The starting design is an antibody Fv, a heavy chain (HC) paired with a light chain (LC), and its target is a glyoxalase-like domain-containing protein from Actinomycetes. All structures and binding effects described here come from computation, not from measurement.

Target sequence: MRLVWVLDTCDAERLAVFWGAALGYERDEADPPYIFLRDPGGLRPDLILQDVPEPKTGKNRMHLDIVVEDLHGEVSRLIGLGAVQRCAPVAEVNGGRLVVMADPEGNEFCVVREATFPEPVPATAKADG

Starting design: VH: QVQLQQSGAELVKPGASVKLSCKASGYNRYMPYVYWVKQRPGQGLEWIGEINLKTGDTNFNEKFKSKATLTVDKSSSTAYMQLSSLTSEDSAVYYCTRGSSFAYWGQGTLVTVSA VL: DIQMTQSPASLSVSVGETVTITCRASENINSELAWYQQKQGKSPQLLVYATVKLLDGVPSRFSGSGSGTQYSLKINSLQSEDFGSYYCQHVLYLPPTFGGGTKLEIK

Folding the sequences together gives this model.
């Protein structure tokens, strides 16, 4: 069994530019209506962009999480590529943080910094963890 | 790059057979098929059949099932079409194509059947 | 097999005119329809896929439309390079059959 993601879009070329740069994926030969993005390291699933005539009509019921250590840096990088930030950073109970983003066509995804399970550090009045 | 290079023109006699080739480059696991299309002079396009470059599996338009045989050399990604028992009705340009919407076409091979 | 009926079979028009070519499928093809242009002596070239999507580099004077069993290719403000033959094709089931073609000629 192999997992592949397919994202429907009204502009596969535009989304291939964005998601290729966002994920560091490379393009294989196109097969209209499909554009294929591949992880050059071979570890992450392919992302297939499929041109469709129907526009997006609601928020996505499934989305990608891009998990990084540097949340603000990654959000800034993705905005520079054409993403839109949809919320302020959300702190999670377990210490993680996420930012909801949208690609250039409005498809929602998250950038996530997972909780570091900090070992208890000696407490100081100003330390945040 | 996806490219399809077809063999050269053929002048053959009625009753003979001919074998046409189509070398496919730019293999992609999502585009394993080569399709074959016939076009008689001044006429439309007819889909003959398909062959999977990786498995050799074929499907045919029923009209051509007894006329055409499709094979592949998997190591060179070269598809072949053999046309048998040639008649003047087989005089045509034969194309190979690739892609779900037939985005990639070879240059065509002219087959002329004449006495 | 799904039969594709294309009309007109030929059309004599002048540069600057607007042309509509139609394609009817014998059953619902779910917008799995492509349009091709063929210049004399050349291979067919994909213009439109998925009924409405223009391949990159195709001029915006071309547009596709339709659904179900009825589809159209429209060419606004014809240019001299647009003359040639046009074909529709469904790509839903085997065999993926072509329409009979439309030859577009200079009046």
């Amino acid at each position: 069994m192999r997992l592949v993601w397919v994202l429907d879009t009204c502009d596969a070329e535009r989304l291939a530019v964005f998601w290729g740069a966002a994920l560091g994926y490379e393009r294989d030969e196109a097969d209209p209506p499909y554009i294929f993005l591949r992880d050059p390291g071979g570890l992450r699933p392919d992302l297939i962009l499929q041109d469709v005539p129907e526009p997006k009509t609601g928020k996505n019921r499934m989305h990608l999480d891009i998990v990084v250590e540097d949340l603000h840096g990654e959000v800034s990088r993705l905005i520079g590529l054409g993403a839109v930030q949809r919320c302020a950073p959300v702190a999670e109970v377990n210490g993680g943080r996420l930012v909801v983003m949208a690609d250039p066509e409005g498809n929602e995804f998250c950038v996530v910094r997972e909780a570091t399970f900090p070992e208890p550090v000696p407490a100081t009045a100003k330390a945040d963890g | 790059q996806v490219q399809l290079q077809q063999s050269g023109a053929e002048l053959v006699k009625p009753g003979a057979s001919v074998k046409l080739s189509c070398k496919a480059s730019g293999y992609n696991r999502y585009m394993p098929y080569v399709y074959w299309v016939k076009q008689r002079p001044g006429q439309g396009l007819e889909w003959i059949g398909e062959i999977n470059l990786k498995t050799g599996d074929t499907n045919f338009n029923e009209k051509f099932k007894s006329k055409a045989t499709l094979t592949v050399d998997k190591s060179s990604s070269t598809a072949y079409m053999q046309l048998s028992s040639l008649t003047s009705e087989d005089s045509a340009v034969y194309y190979c194509t690739r892609g779900s919407s037939f985005a990639y076409w070879g240059q065509g091979t002219l087959v002329t059947v004449s006495a | 097999d799904i039969q594709m009926t294309q009309s007109p079979a030929s059309l004599s028009v002048s540069v600057g005119e607007t042309v509509t070519i139609t394609c009817r499928a014998s059953e619902n093809i779910n917008s799995e329809l492509a349009w091709y242009q063929q210049k004399q002596g050349k291979s067919p070239q994909l213009l439109v896929y998925a009924t409405v999507k223009l391949l990159d580099g195709v001029p915006s004077r071309f547009s596709g439309s339709g659904s179900g069993t009825q589809y159209s290719l429209k060419i606004n403000s014809l240019q001299s390079e647009d003359f040639g033959s046009y074909y529709c094709q469904h790509v839903l089931y085997l065999p993926p059959t072509f329409g009979g073609g439309t030859k577009l000629e200079i009046k």

Residues are numbered sequentially along each chain, not by an antibody numbering scheme.

The Fv sits over a target loop that runs from D28 to P33. From CDR-H3, HC S100 hydrogen bonds to target D31 and leans against target Y34, while HC S101 bonds to the backbone of target P32. On one side, CDR-H1 reaches target R2, F36 and D46. On the other, LC Y49 and CDR-L2 cover target P32, P33, D51 and P53. Each variant is built on the best design so far, the incumbent, and compared with it.

## Variant 1: HC V34I

Problem: Is the Fv predicted to bind better or worse after HC V34I, in CDR-H1?

Solution: Better. Neither valine nor the slightly larger isoleucine keeps steady contact with the target, so any effect is probably indirect. Nearby, HC R29 leaves target R2, an uncomfortable neighbour with the same charge, and forms a salt bridge with target D28, while HC V2 loses touch with target E29. The extra methyl group may settle the loop in a way that suits the arginine. This variant becomes the incumbent.

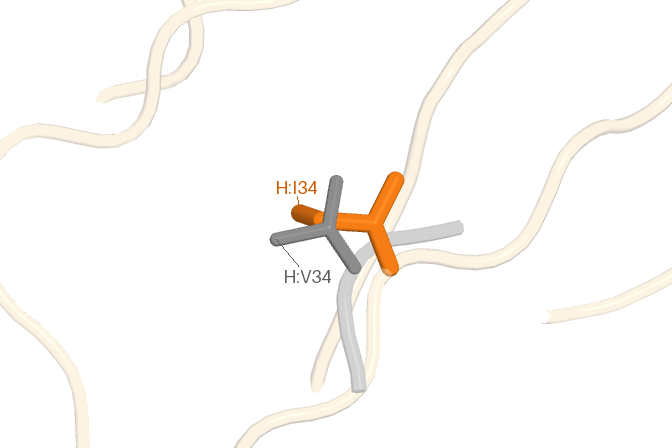
HC V34I, with no target residue near enough to draw; close-ups show the old side chain in gray, the new one in orange and target residues in blue. In every panel, a dashed line is a polar contact in that particular model; some don't hold up in repeat predictions, and the text doesn't count them.

## Variant 2: HC Y30H and LC V52I

Problem: Is predicted binding preserved, improved or reduced following HC Y30H in CDR-H1 and LC V52I in CDR-L2?

Solution: Improved. HC Y30 lies against target F36 and D46 and hydrogen bonds to D46. Histidine keeps a ring against F36 but turns to target D28, which it both touches and hydrogen bonds. A compact polar ring plausibly suits this mix of aromatic and acidic surface. LC I52 meets target P53 as valine does, with a little more hydrocarbon to offer. The two mutations arrive together, so neither can claim the credit, and both are carried forward.

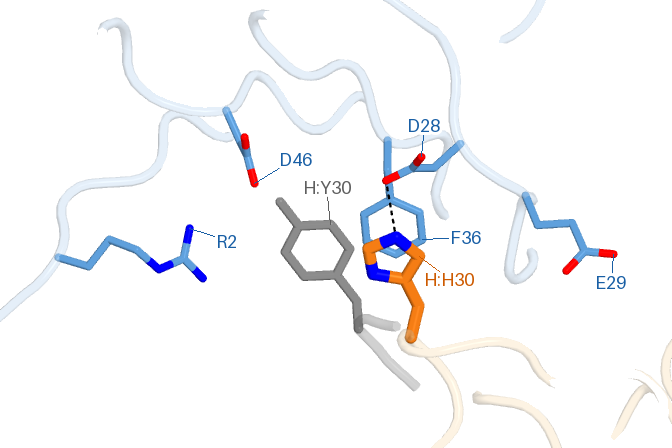
HC Y30H among target R2, D28, E29, F36 and D46.

## Variant 3: LC A50L and LC I52V

Problem: Does modelled binding get worse or better with LC A50L and LC I52V, both in CDR-L2?

Solution: Worse, most likely. LC A50 only grazes target P33, D51 and P53, whereas leucine presses against target D51 and V52. Meanwhile, both the restored LC V52 and LC S31 lose their hold on target P53. Valine reaches that proline in the earlier designs, so the bulkier leucine may be nudging the light chain away, though the pair cannot be untangled. The incumbent stays.

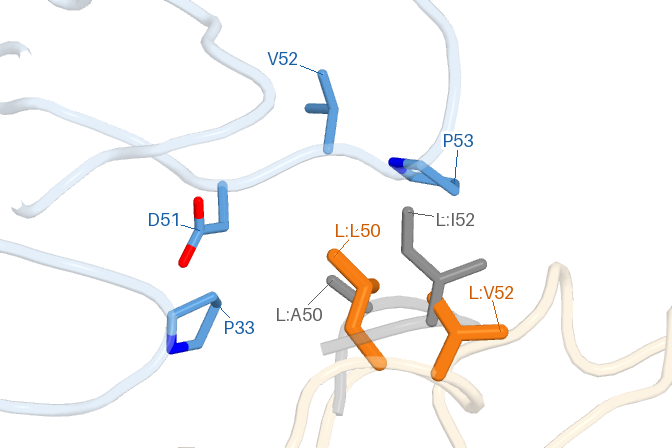
LC A50L and LC I52V beside target P33, D51, V52 and P53.

## Variant 4: HC N28E and LC S31L

Problem: Would we expect better or worse binding after HC N28E in CDR-H1 and LC S31L in CDR-L1?

Solution: Worse, apparently. HC N28 rests against target E29 and hydrogen bonds to the backbone of target A30, but glutamate makes no lasting contact. It brings a negative charge to an already acidic loop and lacks asparagine's hydrogen bond donor. LC L31 touches target P53 just as serine does. That makes the glutamate the likelier cause, although it is not tested alone. Neither mutation is kept.

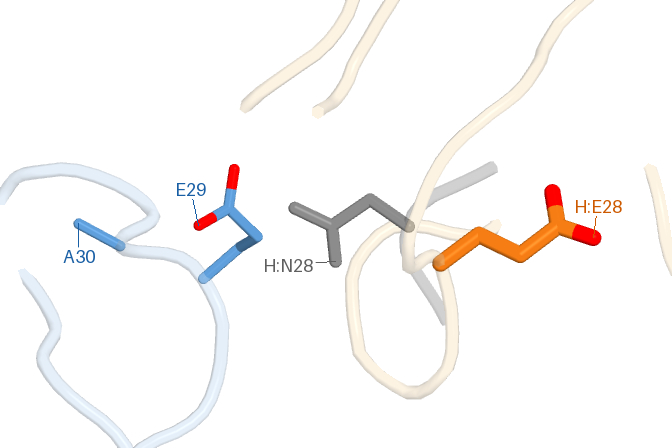
HC N28E next to target E29 and A30.

## Variant 5: HC S100M and LC I52E

Problem: Following HC S100M in CDR-H3 and LC I52E in CDR-L2, is binding predicted to be preserved, improved or reduced?

Solution: Greatly reduced. The complex can no longer be modelled with confidence, so there are no new contacts to read. HC S100 bonds to target D31 through both backbone and side chain, and methionine has no hydroxyl to fill the second role. Glutamate at LC 52 replaces a nonpolar partner of target P53 with a negative charge, not far from target D51. Either could be damaging, and both are dropped.

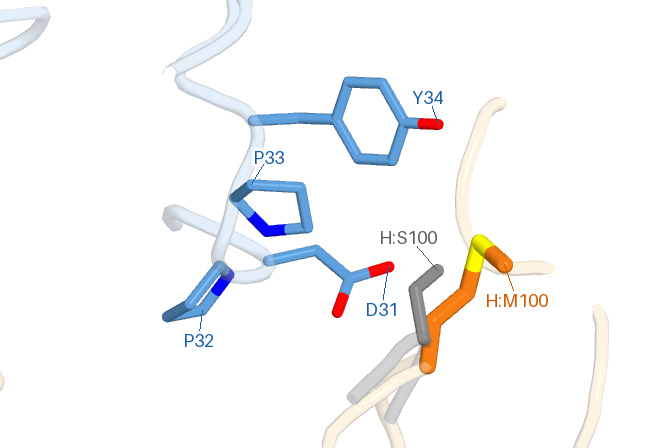
HC S100M with target D31, P32, P33 and Y34.

## Variant 6: HC S100N and LC L55I

Problem: Does computed binding get worse or better with HC S100N in CDR-H3 and LC L55I in CDR-L2?

Solution: Much worse, most likely. Asparagine keeps the backbone bond to target D31 and the contact with target Y34, but loses serine's side-chain bond to D31. LC I55 sits more firmly against target P32 than leucine does, while HC N28 lets go of target E29 and A30. Both replacements for HC S100 give up its hydroxyl, which suggests that this small donor matters, although each comes with a second mutation. The incumbent is unchanged.

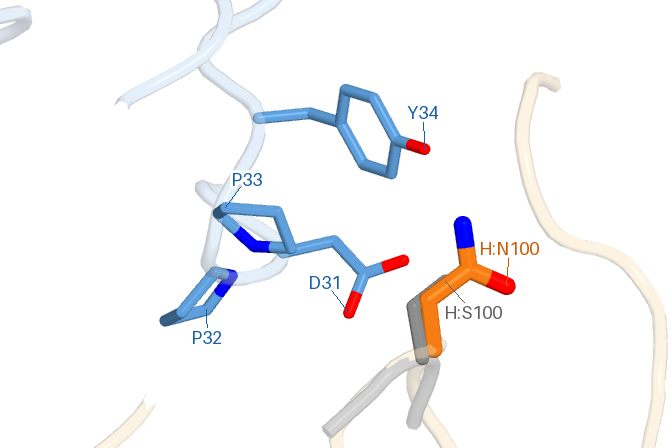
HC S100N with target D31, P32, P33 and Y34.

## Variant 7: LC K53F

Problem: Would the modelled Fv bind better or worse after LC K53F, in CDR-L2?

Solution: Better. The lysine looks well placed, with a salt bridge to target D51 and a hydrogen bond to the backbone of target C10. Phenylalanine gives up both and spreads across target C10, D51, V52 and P53. Exposed salt bridges compete with water and often contribute little, so covering this partly nonpolar patch with a rigid ring is probably worth more. Across the interface, HC N28 swaps its earlier contacts for a hydrogen bond to target E29. LC F53 joins the incumbent.

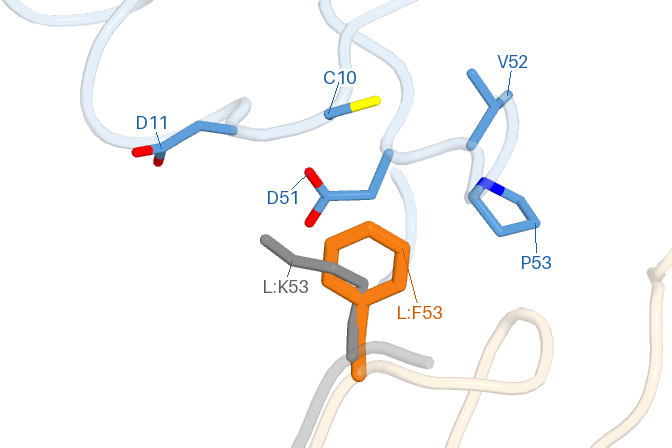
LC K53F against target C10, D11, D51, V52 and P53.

## Variant 8: LC S31T and LC Y49S

Problem: Is predicted binding preserved, improved or reduced by LC S31T in CDR-L1 together with the framework mutation LC Y49S?

Solution: Reduced. Threonine maintains serine's contact with target P53. The bigger change is at LC 49, where tyrosine lies across target P32, P33 and D51 and hydrogen bonds to D51. Serine still touches the prolines but is too short to reach the aspartate. Losing the ring and its distant hydroxyl is the natural explanation, though not an isolated one. Both mutations are set aside.

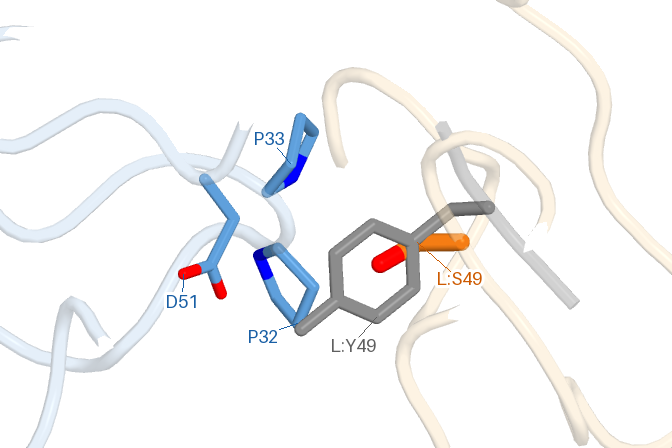
LC Y49S beside target P32, P33 and D51.

## Variant 9: HC G56S

Problem: Does modelled binding get worse or better with HC G56S, in CDR-H2?

Solution: Most likely neither. Glycine has no steady contact with the target, nor does serine, and the rest of the interface holds still. The loop appears to tolerate a small side chain here without profiting from it, so the incumbent keeps its glycine.

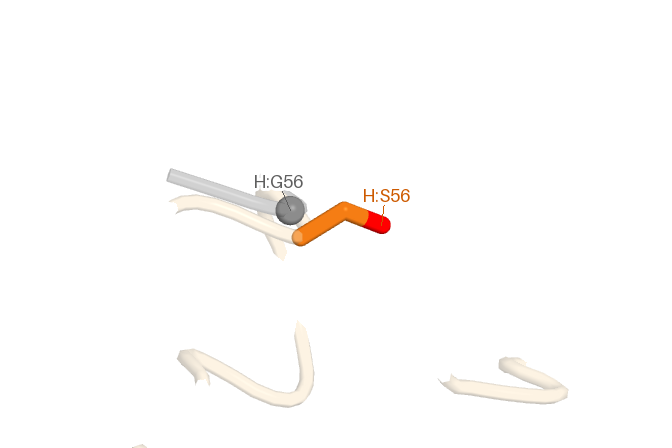
HC G56S, with no target residue close enough to be shown.

## Variant 10: HC A103S

Problem: Should we expect better or worse binding after HC A103S, in CDR-H3?

Solution: Neither, it should be similar. In the incumbent, HC A103 no longer has a steady contact with the target. Serine brushes target D31 and P32 without forming a hydrogen bond, and HC N28 loses its bond to target E29. A hydroxyl that finds no partner probably adds little. The mutation is not adopted.

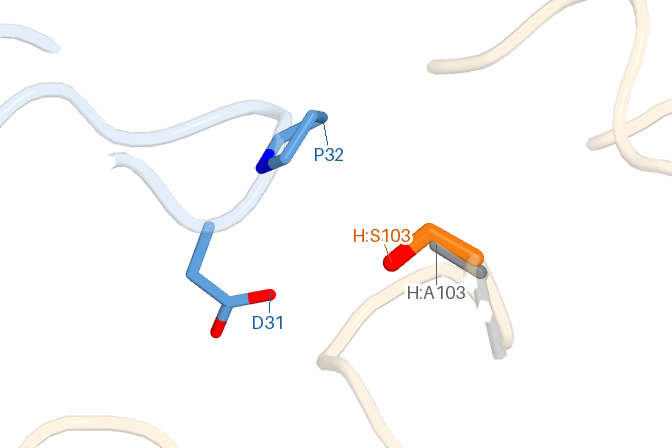
HC A103S near target D31 and P32.

## Variant 11: LC T51A

Problem: Is computed binding preserved, improved or reduced following LC T51A, in CDR-L2?

Solution: Preserved. Although its neighbours engage the target, LC 51 makes no lasting contact as either threonine or alanine. Far away, target E29 trades its hydrogen bond with HC N28 for one with the backbone of HC V2. The threonine seems dispensable, but removing it brings no gain, so it stays.

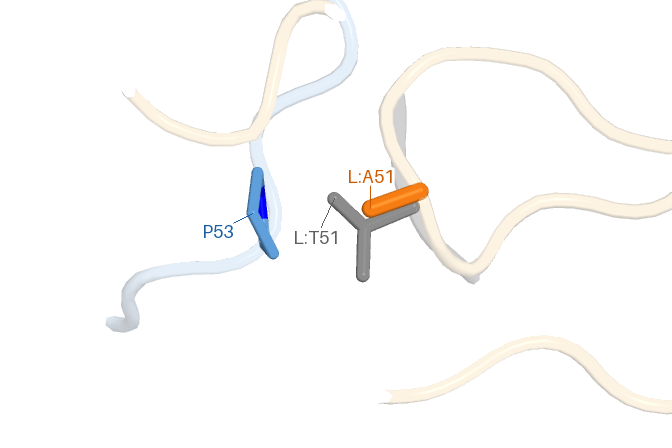
LC T51A, with target P53 nearby.

## Variant 12: LC Y49H

Problem: Does predicted binding get worse or better with the framework mutation LC Y49H?

Solution: Far worse, most likely. Histidine still touches target P32 and P33 and even hydrogen bonds to target D51, losing only tyrosine's close fit against D51. Its smaller, more polar ring may cover this surface less well, but the contacts do not explain so large a drop, especially as the variant carrying serine here suffers less. This single mutation does show that the prediction is sensitive to the tyrosine, which remains in the incumbent.

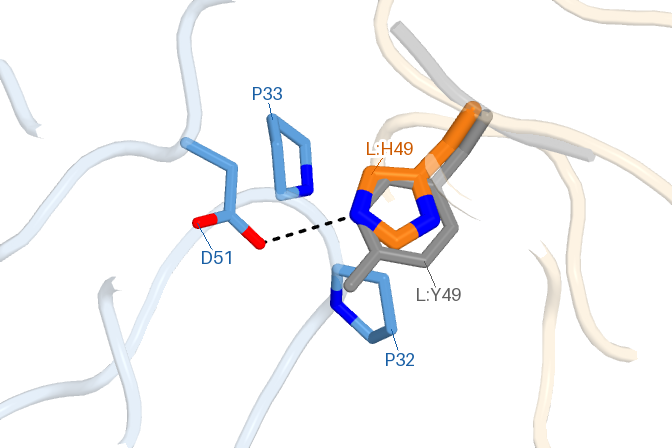
LC Y49H against target P32, P33 and D51.

## Variant 13: HC P32I

Problem: Is the Fv expected to bind better or worse after HC P32I, in CDR-H1?

Solution: Neither, it should be about the same. Replacing a proline can loosen a loop, but neither residue steadily touches the target here. HC N28 merely returns to its earlier arrangement, against target E29 and bonded to the backbone of target A30. The incumbent stands.

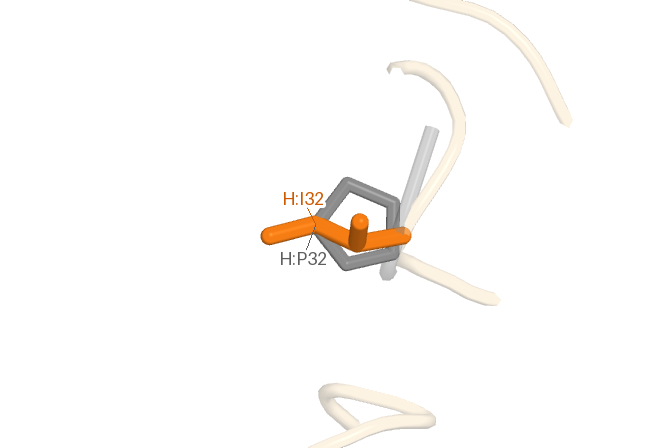
HC P32I, with no target residue within drawing distance.

## Variant 14: HC G99Y and LC A50I

Problem: With HC G99Y in CDR-H3 and LC A50I in CDR-L2, is modelled binding preserved, improved or reduced?

Solution: Sharply reduced. Both small residues only skim the target, and both replacements gain contacts. HC Y99 hydrogen bonds to target E29 and presses on target D31, while LC I50 meets target P33 and P53. However, HC N28 loses its bond to target E29, HC H30 no longer lies against target D28, and LC S31 leaves target P53. The added bulk may prop the surfaces apart, though the blame cannot be divided between the two sites. Neither is carried forward.

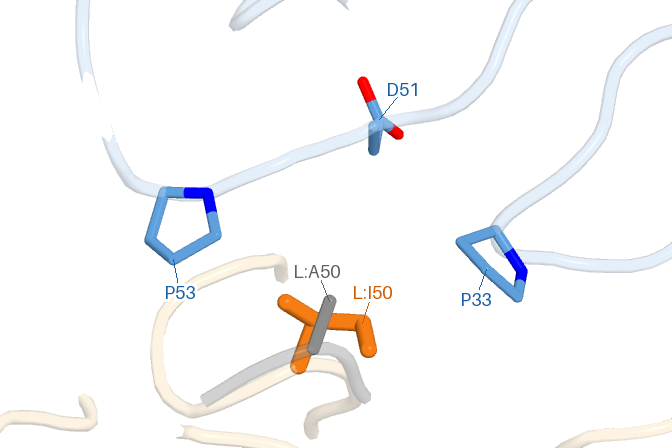
LC A50I beside target P33, D51 and P53.

## Variant 15: HC N52D

Problem: Does computed binding get worse or better with HC N52D, in CDR-H2?

Solution: Most likely neither. Asparagine and aspartate both stay off the target, and the only change is a new contact between HC M31 and target E29. The negative charge is presumably too far from the acidic loop to matter. The incumbent is retained.

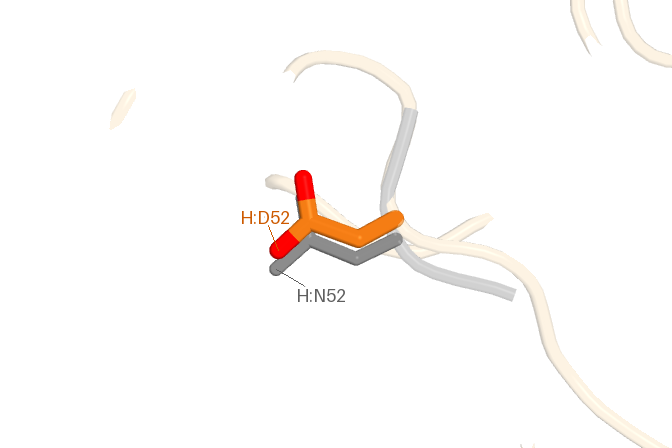
HC N52D, with no target residue close enough to appear.

## The final design

The best design overall is variant 7, which carries HC V34I, HC Y30H, LC V52I and LC K53F. It is predicted to bind far better than the starting design, with moderate confidence in the modelled interface.

Final design: VH: QVQLQQSGAELVKPGASVKLSCKASGYNRHMPYIYWVKQRPGQGLEWIGEINLKTGDTNFNEKFKSKATLTVDKSSSTAYMQLSSLTSEDSAVYYCTRGSSFAYWGQGTLVTVSA VL: DIQMTQSPASLSVSVGETVTITCRASENINSELAWYQQKQGKSPQLLVYATIFLLDGVPSRFSGSGSGTQYSLKINSLQSEDFGSYYCQHVLYLPPTFGGGTKLEIK

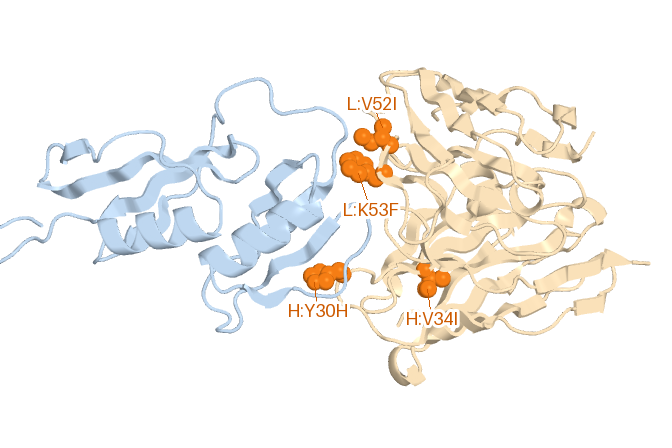
The whole final complex, with the target in pale blue, the Fv in pale orange and the side chains that differ from the start as orange spheres.

## What this target wants

Along the target's acidic loop, the predictions favor hydrogen bond donors and a positive charge. Small serines at HC 100 and HC 101 bond to target D31 and the backbone of target P32, with HC M31 also resting against D31. HC N28 bonds to target E29, HC H30 bridges target D28 and F36, and HC R29 pairs with target D28 and D46. Isoleucine at HC 34 seems to help from behind the interface.

Around the target's prolines, they favor rings and nonpolar surface. The clearest cases are tyrosine at LC 49, spanning target P32, P33 and D51, and phenylalanine at LC 53, covering target C10, D51, V52 and P53. LC I52 and LC S31 complete the contact with target P53.

The predictions argue against replacing LC Y49 with a smaller residue. With less certainty, since these mutations come in pairs, they also disfavor replacing HC S100, adding bulk at HC 99 or LC 50, and placing glutamate at HC 28 or LC 52. The substitutions tried at HC 32, 52, 56 and 103 and at LC 51 make little predicted difference.